Engineer: What surface of the target does this binder cover? The target is the 3-hydroxymyristoyl/3-hydroxydecanoyl-(acyl carrier protein) dehydratase from Parapedobacter, and the design is an 87-residue minibinder.

Target: MNNRTPFPDIEELIPHRPPMVMVDRVVAVNGLKTETSFLVKPECLFVHQGILSEMGMLENLAQTSFIFLNYFFIKPNEVLWDKDKDNLGVISTILDLQVTMLPKVGDQLATHTHTELVFTSDFLKICNIQGQVTVAGVTALAATMKMLLQTNEQ

Starting design: MSDKEIFNELLEILKVLIKKSQEALSNHDENKIKFMIRLLKKLMKVLEELEDDLDDDDDDDEEIRNEVKGMKIQIKIYLYALERYLQ

Structure prediction before any mutation:
């Protein structure tokens, strides 16, 4: 699939549901790199007094990494055939985190991740993530972290 | 119980609390949301105590410190969301 073909709707790519959805759509996937977009709206849970918190940016970044790991890396071009299976993504390690601005209502987040698999099994993936959230080309947050993806939990 | 074993138990608890918090938010269950806030705050306190006991000069403790930092961030994300929902 190339950048000229639309990606699936976000509801098909993450298990999160309103009000916890922090990604609007996938913009691009190229090798190990993923780009997503998100419009900061006043009703977002992570917005207070018109400002998106760093926790909201971290959740946006985590959901972007989840999309890549769950949809594009584990089963490229295949939809999960059992929508009732539980999928859980967890930030497990923070190696570096820098916040340089807080976005405001009306800003469009562009989030980029580079994801490297460290461990894989039938129901657990561990990965290293280098991620960046930008607004109009200006960095708002940069992080180096590890994330766990579990499926089919016992 | 070693620090690594304690950390692994706390991580398993956090995984459960994250899933229950997601369910409580999507179901608009205010009583469960309040309960999850209390549990996540208790977990945060335990993690802070573990972090304070780590030896800065130990490479194994440095790995655990980074893992505790990750868990604290994950808890802060959910505490933020849960508390904002009730307001």
């Amino acid at each position: 699939m190339n950048n000229r073909t639309p990606f699936p709707d976000i509801e098909e790519l993450i298990p999160h549901r309103p009000p916890m959805v922090m990604v609007d759509r996938v913009v691009a996937v190229n090798g190990l790199k993923t780009e997503t977009s998100f419009l900061v709206k006043p009703e977002c849970l992570f917005v207070h007094q018109g400002i998106l918190s760093e926790m909201g940016m971290l959740e946006n970044l985590a959901q972007t990494s989840f999309i890549f790991l769950n949809y594009f890396f584990i089963k490229p071009n295949e939809v999960l055939w059992d929508k009732d299976k539980d999928n859980l993504g967890v930030i497990s390690t923070i190696l570096d985190l820098q916040v340089t601005m807080l976005p405001k209502v009306g800003d469009q987040l562009a989030t980029h991740t580079h994801t490297e698999l460290v461990f894989t099994s039938d129901f657990l993936k561990i990965c290293n993530i280098q991620g960046q959230v930008t607004v109009a080309g200006v960095t708002a947050l940069a992080a180096t972290m590890k994330m766990l993806l579990q499926t089919n939990e016992q | 119980m070693s620090d690594k074993e304690i950390f692994n138990e706390l991580l398993e608890i956090l995984k459960v609390l994250i899933k229950k918090s997601q369910e409580a938010l999507s179901n608009h269950d205010e009583n469960k949301i309040k309960f999850m806030i209390r549990l996540l705050k208790k977990l945060m306190k335990v993690l802070e105590e573990l972090e304070d006991d780590l030896d800065d000069d130990d490479d194994d403790d440095e790995e655990i410190r980074n893992e505790v930092k990750g868990m604290k961030i994950q808890i802060k994300i959910y505490l933020y969301a849960l508390e904002r929902y009730l307001q």

Analyst: It covers a largely hydrophobic surface: a strand from L88 to L97, a helix carrying M55 and L58, and loops around M20 and F46. Binder helices 1 and 3 lie across it. All structures and outcomes here are computed from predicted interfaces, not measured.

Engineer: What does K76->V + I77->Y + R84->T do to the binder?

Analyst: Predicted affinity decreases sharply, and no reliable pose emerges. I77 normally nestles among target F46, M55, L58 and E59, where tyrosine may be too bulky. R84, which hydrogen-bonds to the backbone of target V47, also goes, so the cause is uncertain.

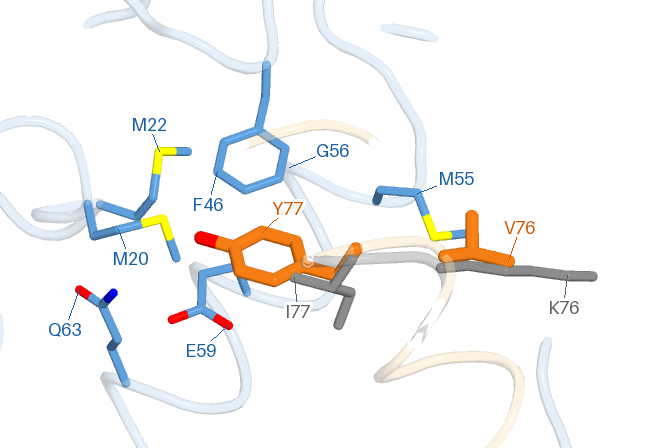
I77->Y and K76->V overlaid on the earlier pose near target F46, M55 and E59, with old side chains gray, new ones orange and target residues blue. Here and below, any dashes link polar atoms that lie close in one sampled model; the discussion ignores those that don't recur across predictions.

Engineer: And L25->M + S26->A + I77->L?

Analyst: Predicted affinity is much lower. Binder positions 25 and 77 keep their partners, while position 26 stops grazing target P19 and I18 loses target L88. These small differences hardly explain the drop.

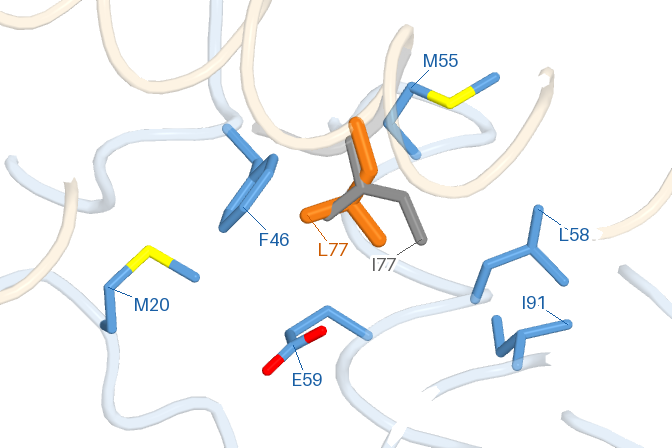
I77->L among target F46, M55, L58 and E59.

Engineer: What about E67->D + I73->N + I77->N?

Analyst: The calculation strongly disfavors it and finds no dependable placement. Both isoleucines normally touch target L58, and polar asparagines probably suit that greasy patch poorly.

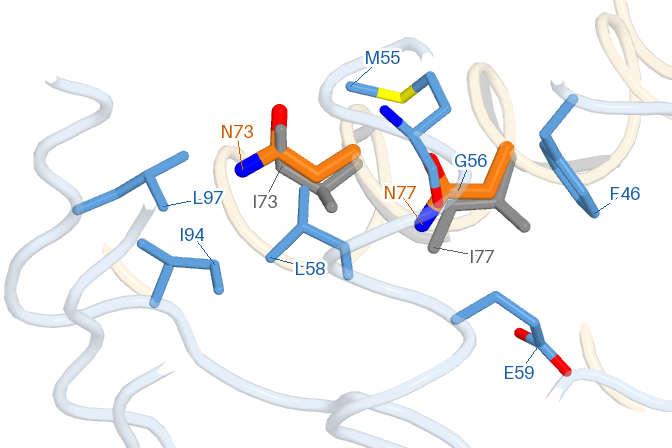
I77->N and I73->N near target M55, L58 and I94.

Engineer: How does K15->L + K19->R + K76->R fare?

Analyst: Predicted affinity increases, making this the current lead. L15 trades lysine's hydrogen bond to target Q150 for wider hydrophobic packing on L88, V90 and L148. R19 keeps the salt bridge to target D86 and adds L88. R76 rests on target M55, previously only grazed, and pairs with E54. Any of the three could contribute.

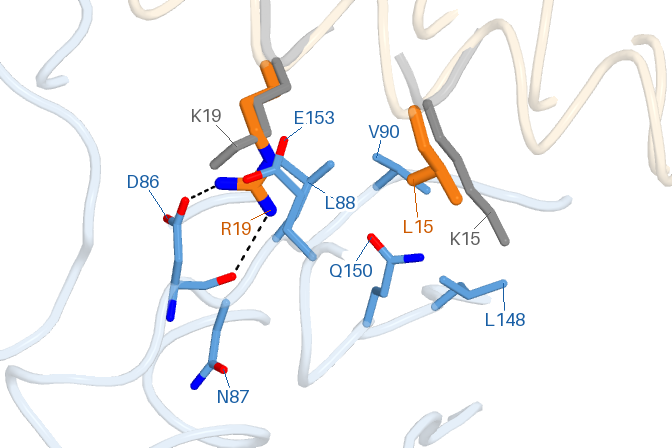
K15->L and K19->R near target D86, L88, V90 and L148.

Engineer: From there, G70->I + I73->M + I77->S?

Analyst: Predicted binding is greatly reduced, with no trustworthy pose. G70 lies close to target residues 91 to 94, perhaps leaving no room for isoleucine, and serine removes most of I77's hydrophobic bulk.

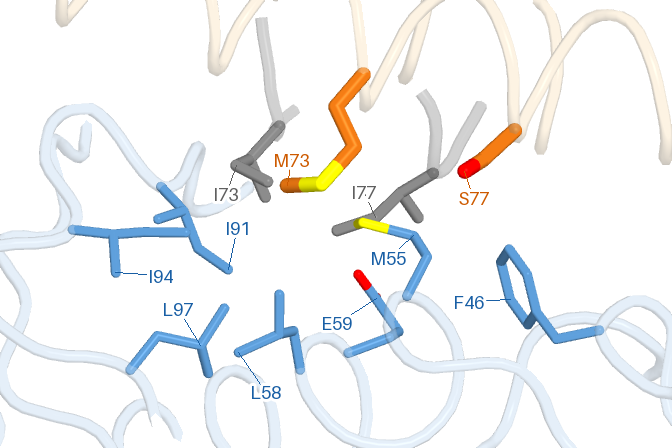
I77->S and I73->M near target F46, L58 and I94.

Engineer: And L25->R + I77->Y + A81->F?

Analyst: This mutant is a far poorer predicted binder and cannot be placed reliably. I77 and A81 both meet target F46, so two rings may crowd it, while arginine brings charge toward nonpolar target P19 and M20.

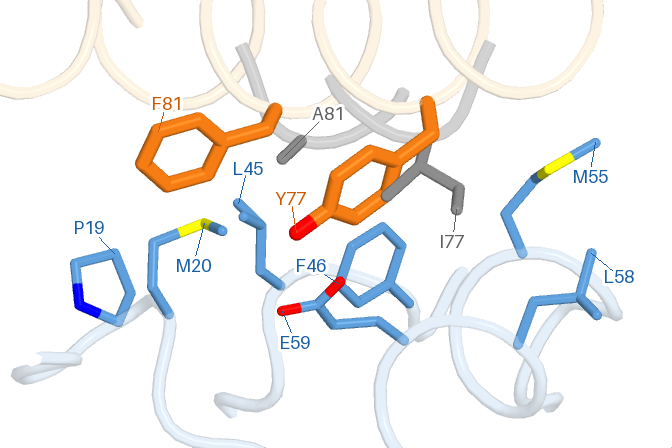
I77->Y and A81->F near target M20, F46 and M55.

Engineer: What happens with Q22->N + Q74->R + Y80->M?

Analyst: Predicted affinity decreases steeply. R74 forms a salt bridge with target E59 but gives up glutamine's hydrogen bond to the I91 backbone. Binder N66 also loses its backbone bond to target I94, suggesting a disturbed fit along the strand. M80 keeps tyrosine's partners.

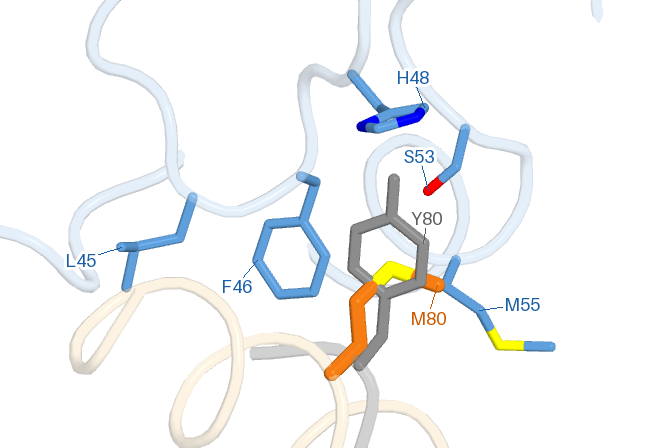
Y80->M beside target F46, S53 and M55.

Engineer: What about E67->D + K69->R + M71->Q?

Analyst: Predicted binding is improved, and this becomes the current lead. The shorter D67 hydrogen-bonds to target T93, which glutamate only brushes. R69 stays against target I94, and Q71 remains marginal. The new bond may help, but no mutant isolates it.

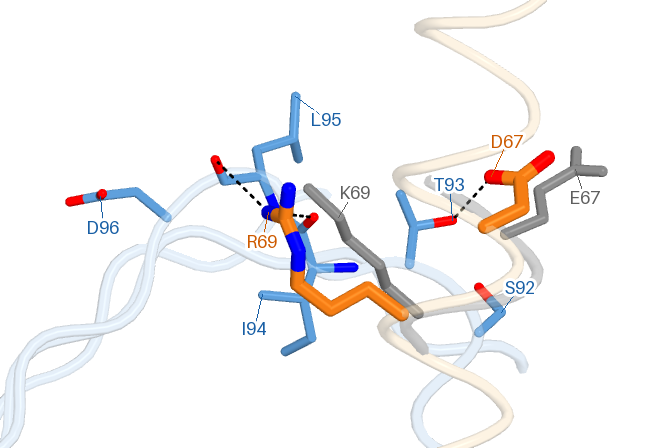
K69->R and E67->D along target S92, T93 and I94.

Engineer: And I18->V + K32->T + Y80->F?

Analyst: Predicted binding is essentially unchanged, so the current lead stays. V18 still meets target V90, and binder position 32 has no lasting contact. F80 retains target F46, S53 and M55 and adds L45, suggesting the hydroxyl is dispensable.

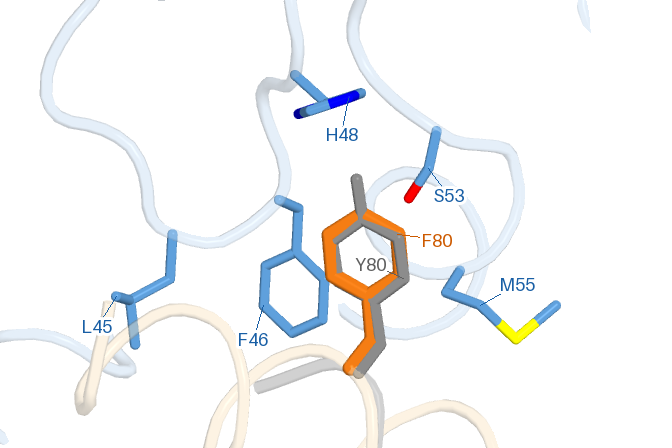
Y80->F beside target L45, F46, S53 and M55.

Engineer: How about L25->I + R76->N + Y85->N?

Analyst: Predicted affinity is far lower. N76 loses the salt bridge to target E54 and most contact with M55, while binder L15 and R19 leave target L88. Those losses may matter, since I25 and N85 keep the earlier neighbours.

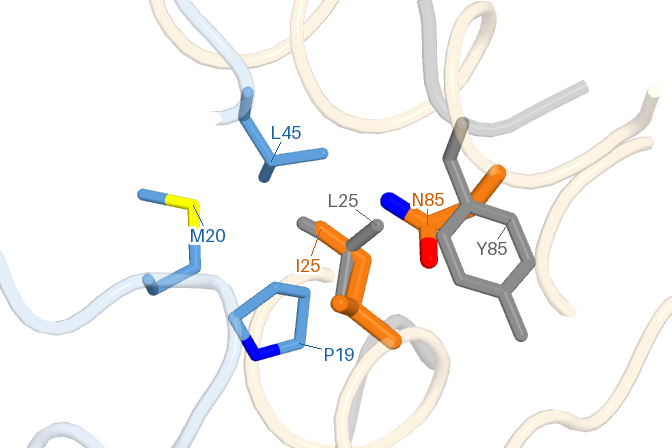
L25->I and Y85->N near target P19, M20 and L45.

Engineer: What does I18->V + Q22->Y + Y80->F give?

Analyst: A better predicted binder, now the current lead. Where Q22 only skims target H16 and L88, Y22 lays its ring against P15, H16 and M20. The other two replacements are about neutral alongside K32->T, so tyrosine is the likeliest source of the gain.

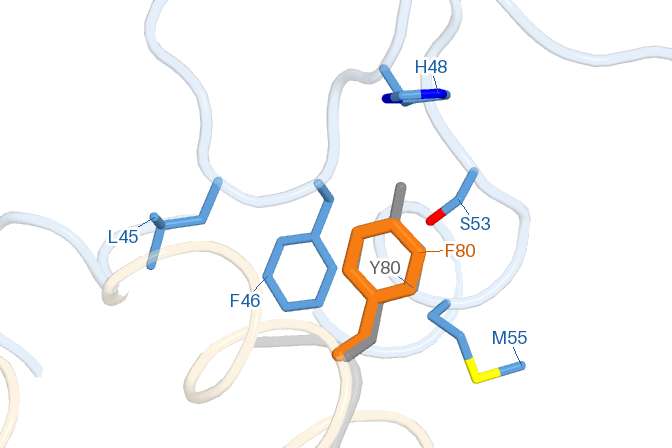
Y80->F near target F46, S53 and M55.

Engineer: And E9->G + S26->T + I75->V?

Analyst: Predicted affinity is about the same, and these are not carried forward. Binder positions 9 and 75 make no persistent contact, and T26, like serine, just grazes target R17 to P19.

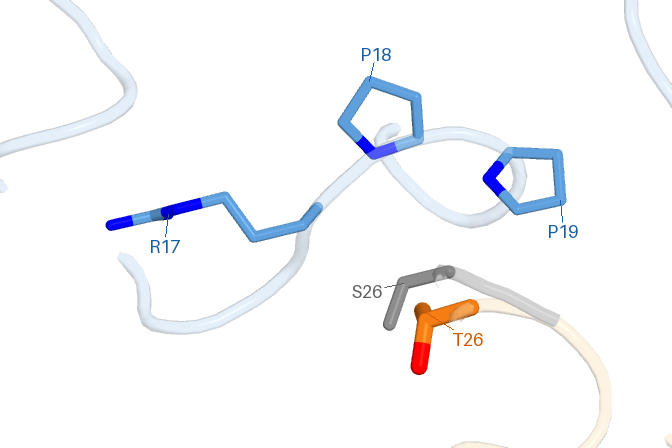
S26->T beside target R17, P18 and P19.

Engineer: What about L25->F + Q74->D + F80->M?

Analyst: It is strongly disfavored by the calculation. F25 loses target P19, and binder Y85 loses target L45. D74 and M80 keep the old contacts, so the explanation is incomplete, though burying a charge or removing a ring could be costly.

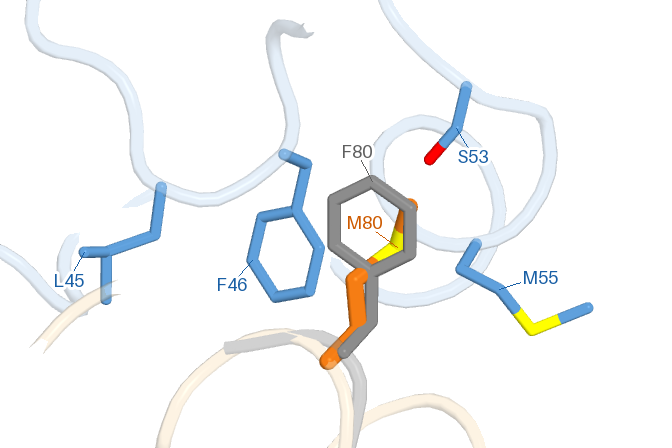
F80->M beside target F46, S53 and M55.

Engineer: How does L15->F + R19->N + Y22->F compare?

Analyst: Predicted affinity is lower. F15 exchanges target L88 for L149, and F22 exchanges target P15 and M20 for L88. N19 gains a hydrogen bond to the target L88 backbone, but the reduced loop coverage may outweigh it.

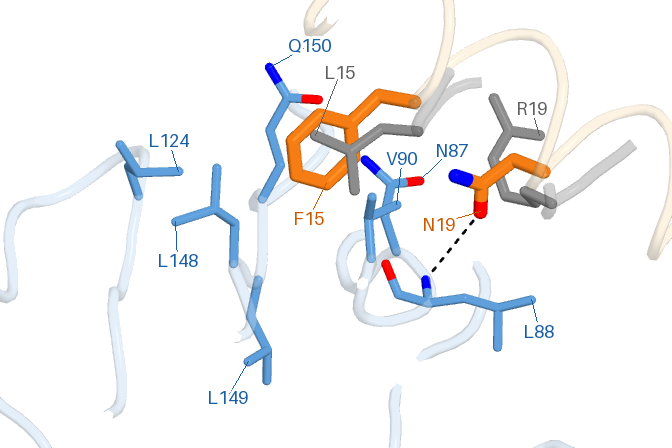
L15->F and R19->N near target N87, L88 and L148.

Engineer: And L15->V + V18->W + F80->Q?

Analyst: Predicted binding is sharply reduced. The smaller V15 loses target L88, V90 and L148, while W18 gains no partner beyond V90. Q80 hydrogen-bonds to target S53, perhaps a poor trade for aromatic packing.

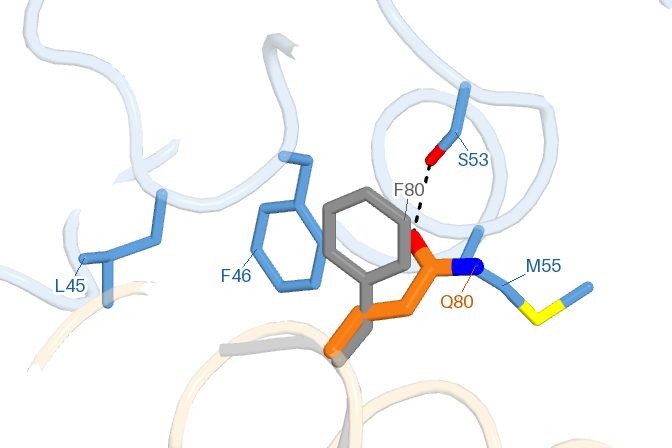
F80->Q beside target F46, S53 and M55.

Engineer: What happens with D67->S + Q74->I + F80->A?

Analyst: Predicted affinity decreases greatly. The hydrogen bonds to target T93 and I91 disappear, and alanine reaches only target F46, leaving S53 and M55. New bonds from binder Y78 to target H16 and E59 apparently cannot compensate.

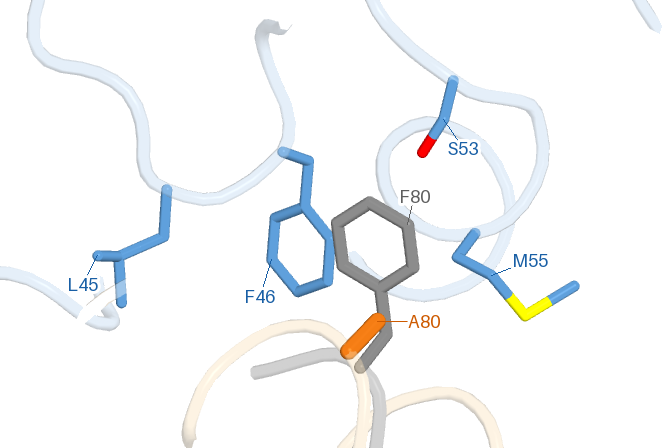
F80->A near target F46, S53 and M55.

Engineer: And R19->K + R38->K + Q71->N?

Analyst: It is a poorer predicted binder, for no clear structural reason. K19 still meets target L88, K38 has no stable contact, and N71 remains peripheral. Elsewhere, binder L11 loses target S92 while N66 gains target L95.

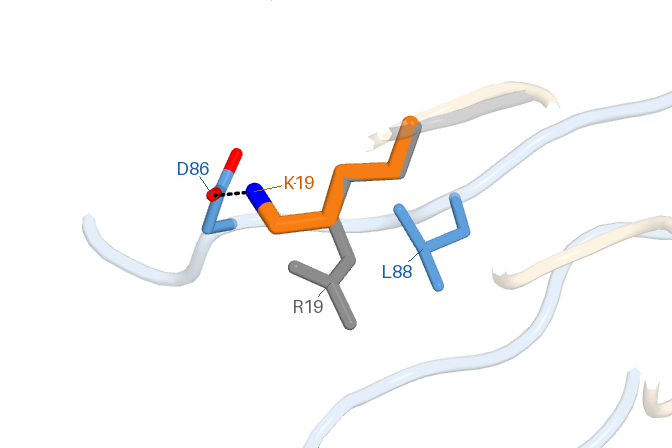
R19->K near target D86 and L88.

Engineer: What about Q74->A + I77->M + F80->L?

Analyst: Predicted affinity is much lower, and the binder shifts. A74 lacks the amide that bonds to target I91, M77 leaves target F46, M55 and E59 while gaining I94, and L80 disengages. Helix 3 seems to lose several anchors together.

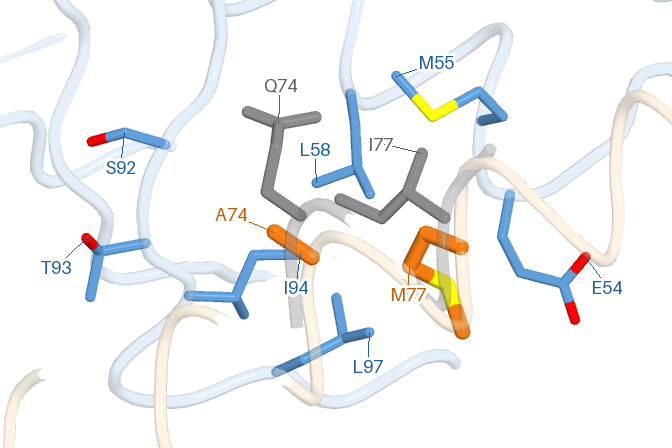
I77->M and Q74->A near target M55, L58 and I94, with the old binder overlaid on the new pose.

Engineer: Which design comes out best overall?

Analyst: The current lead, carrying K15->L + I18->V + K19->R + Q22->Y + E67->D + K69->R + M71->Q + K76->R + Y80->F. Its predicted affinity is far higher than the starting design's, and its interface is confidently modelled.

Final design: MSDKEIFNELLEILLVLVRKSYEALSNHDENKIKFMIRLLKKLMKVLEELEDDLDDDDDDDEEIRNDVRGQKIQIRIYLFALERYLQ

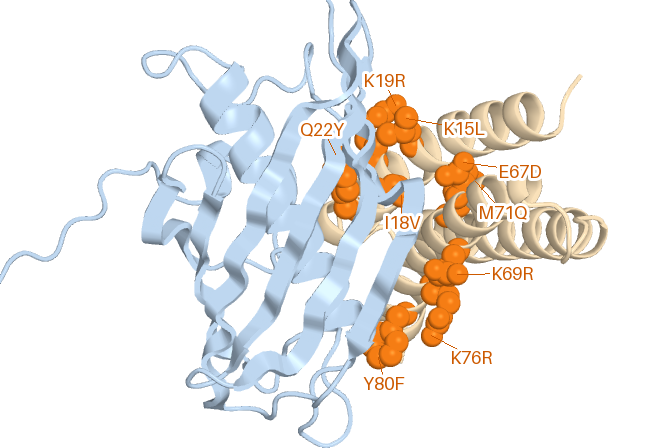
The whole final complex, with the target pale blue, the binder pale orange and side chains that differ from the start as orange spheres.

Engineer: So what does this target want from a binder?

Analyst: The predictions favor closely fitted hydrophobic packing bordered by hydrogen bonds. On binder helix 1, that means leucine at 15 against target L88, V90 and L148, valine or isoleucine at 18, and tyrosine at 22 with leucine at 25 over the loop around target M20.

On helix 3, they favor isoleucine at 77 and phenylalanine or tyrosine at 80, both against target F46 and M55. Binder Q74, D67 and the N66 backbone supply hydrogen bonds along the target strand. Arginines at 19 and 76 pack on target L88 and M55, although their salt bridges do not persist in the final model.

The predictions disfavor every mutant that replaces I77, Q74 or L25, or removes the ring at 80, even those with seemingly mild swaps such as I77->L. Those replacements always come with others, so they are changes to avoid as a pattern, with the cost of each unresolved.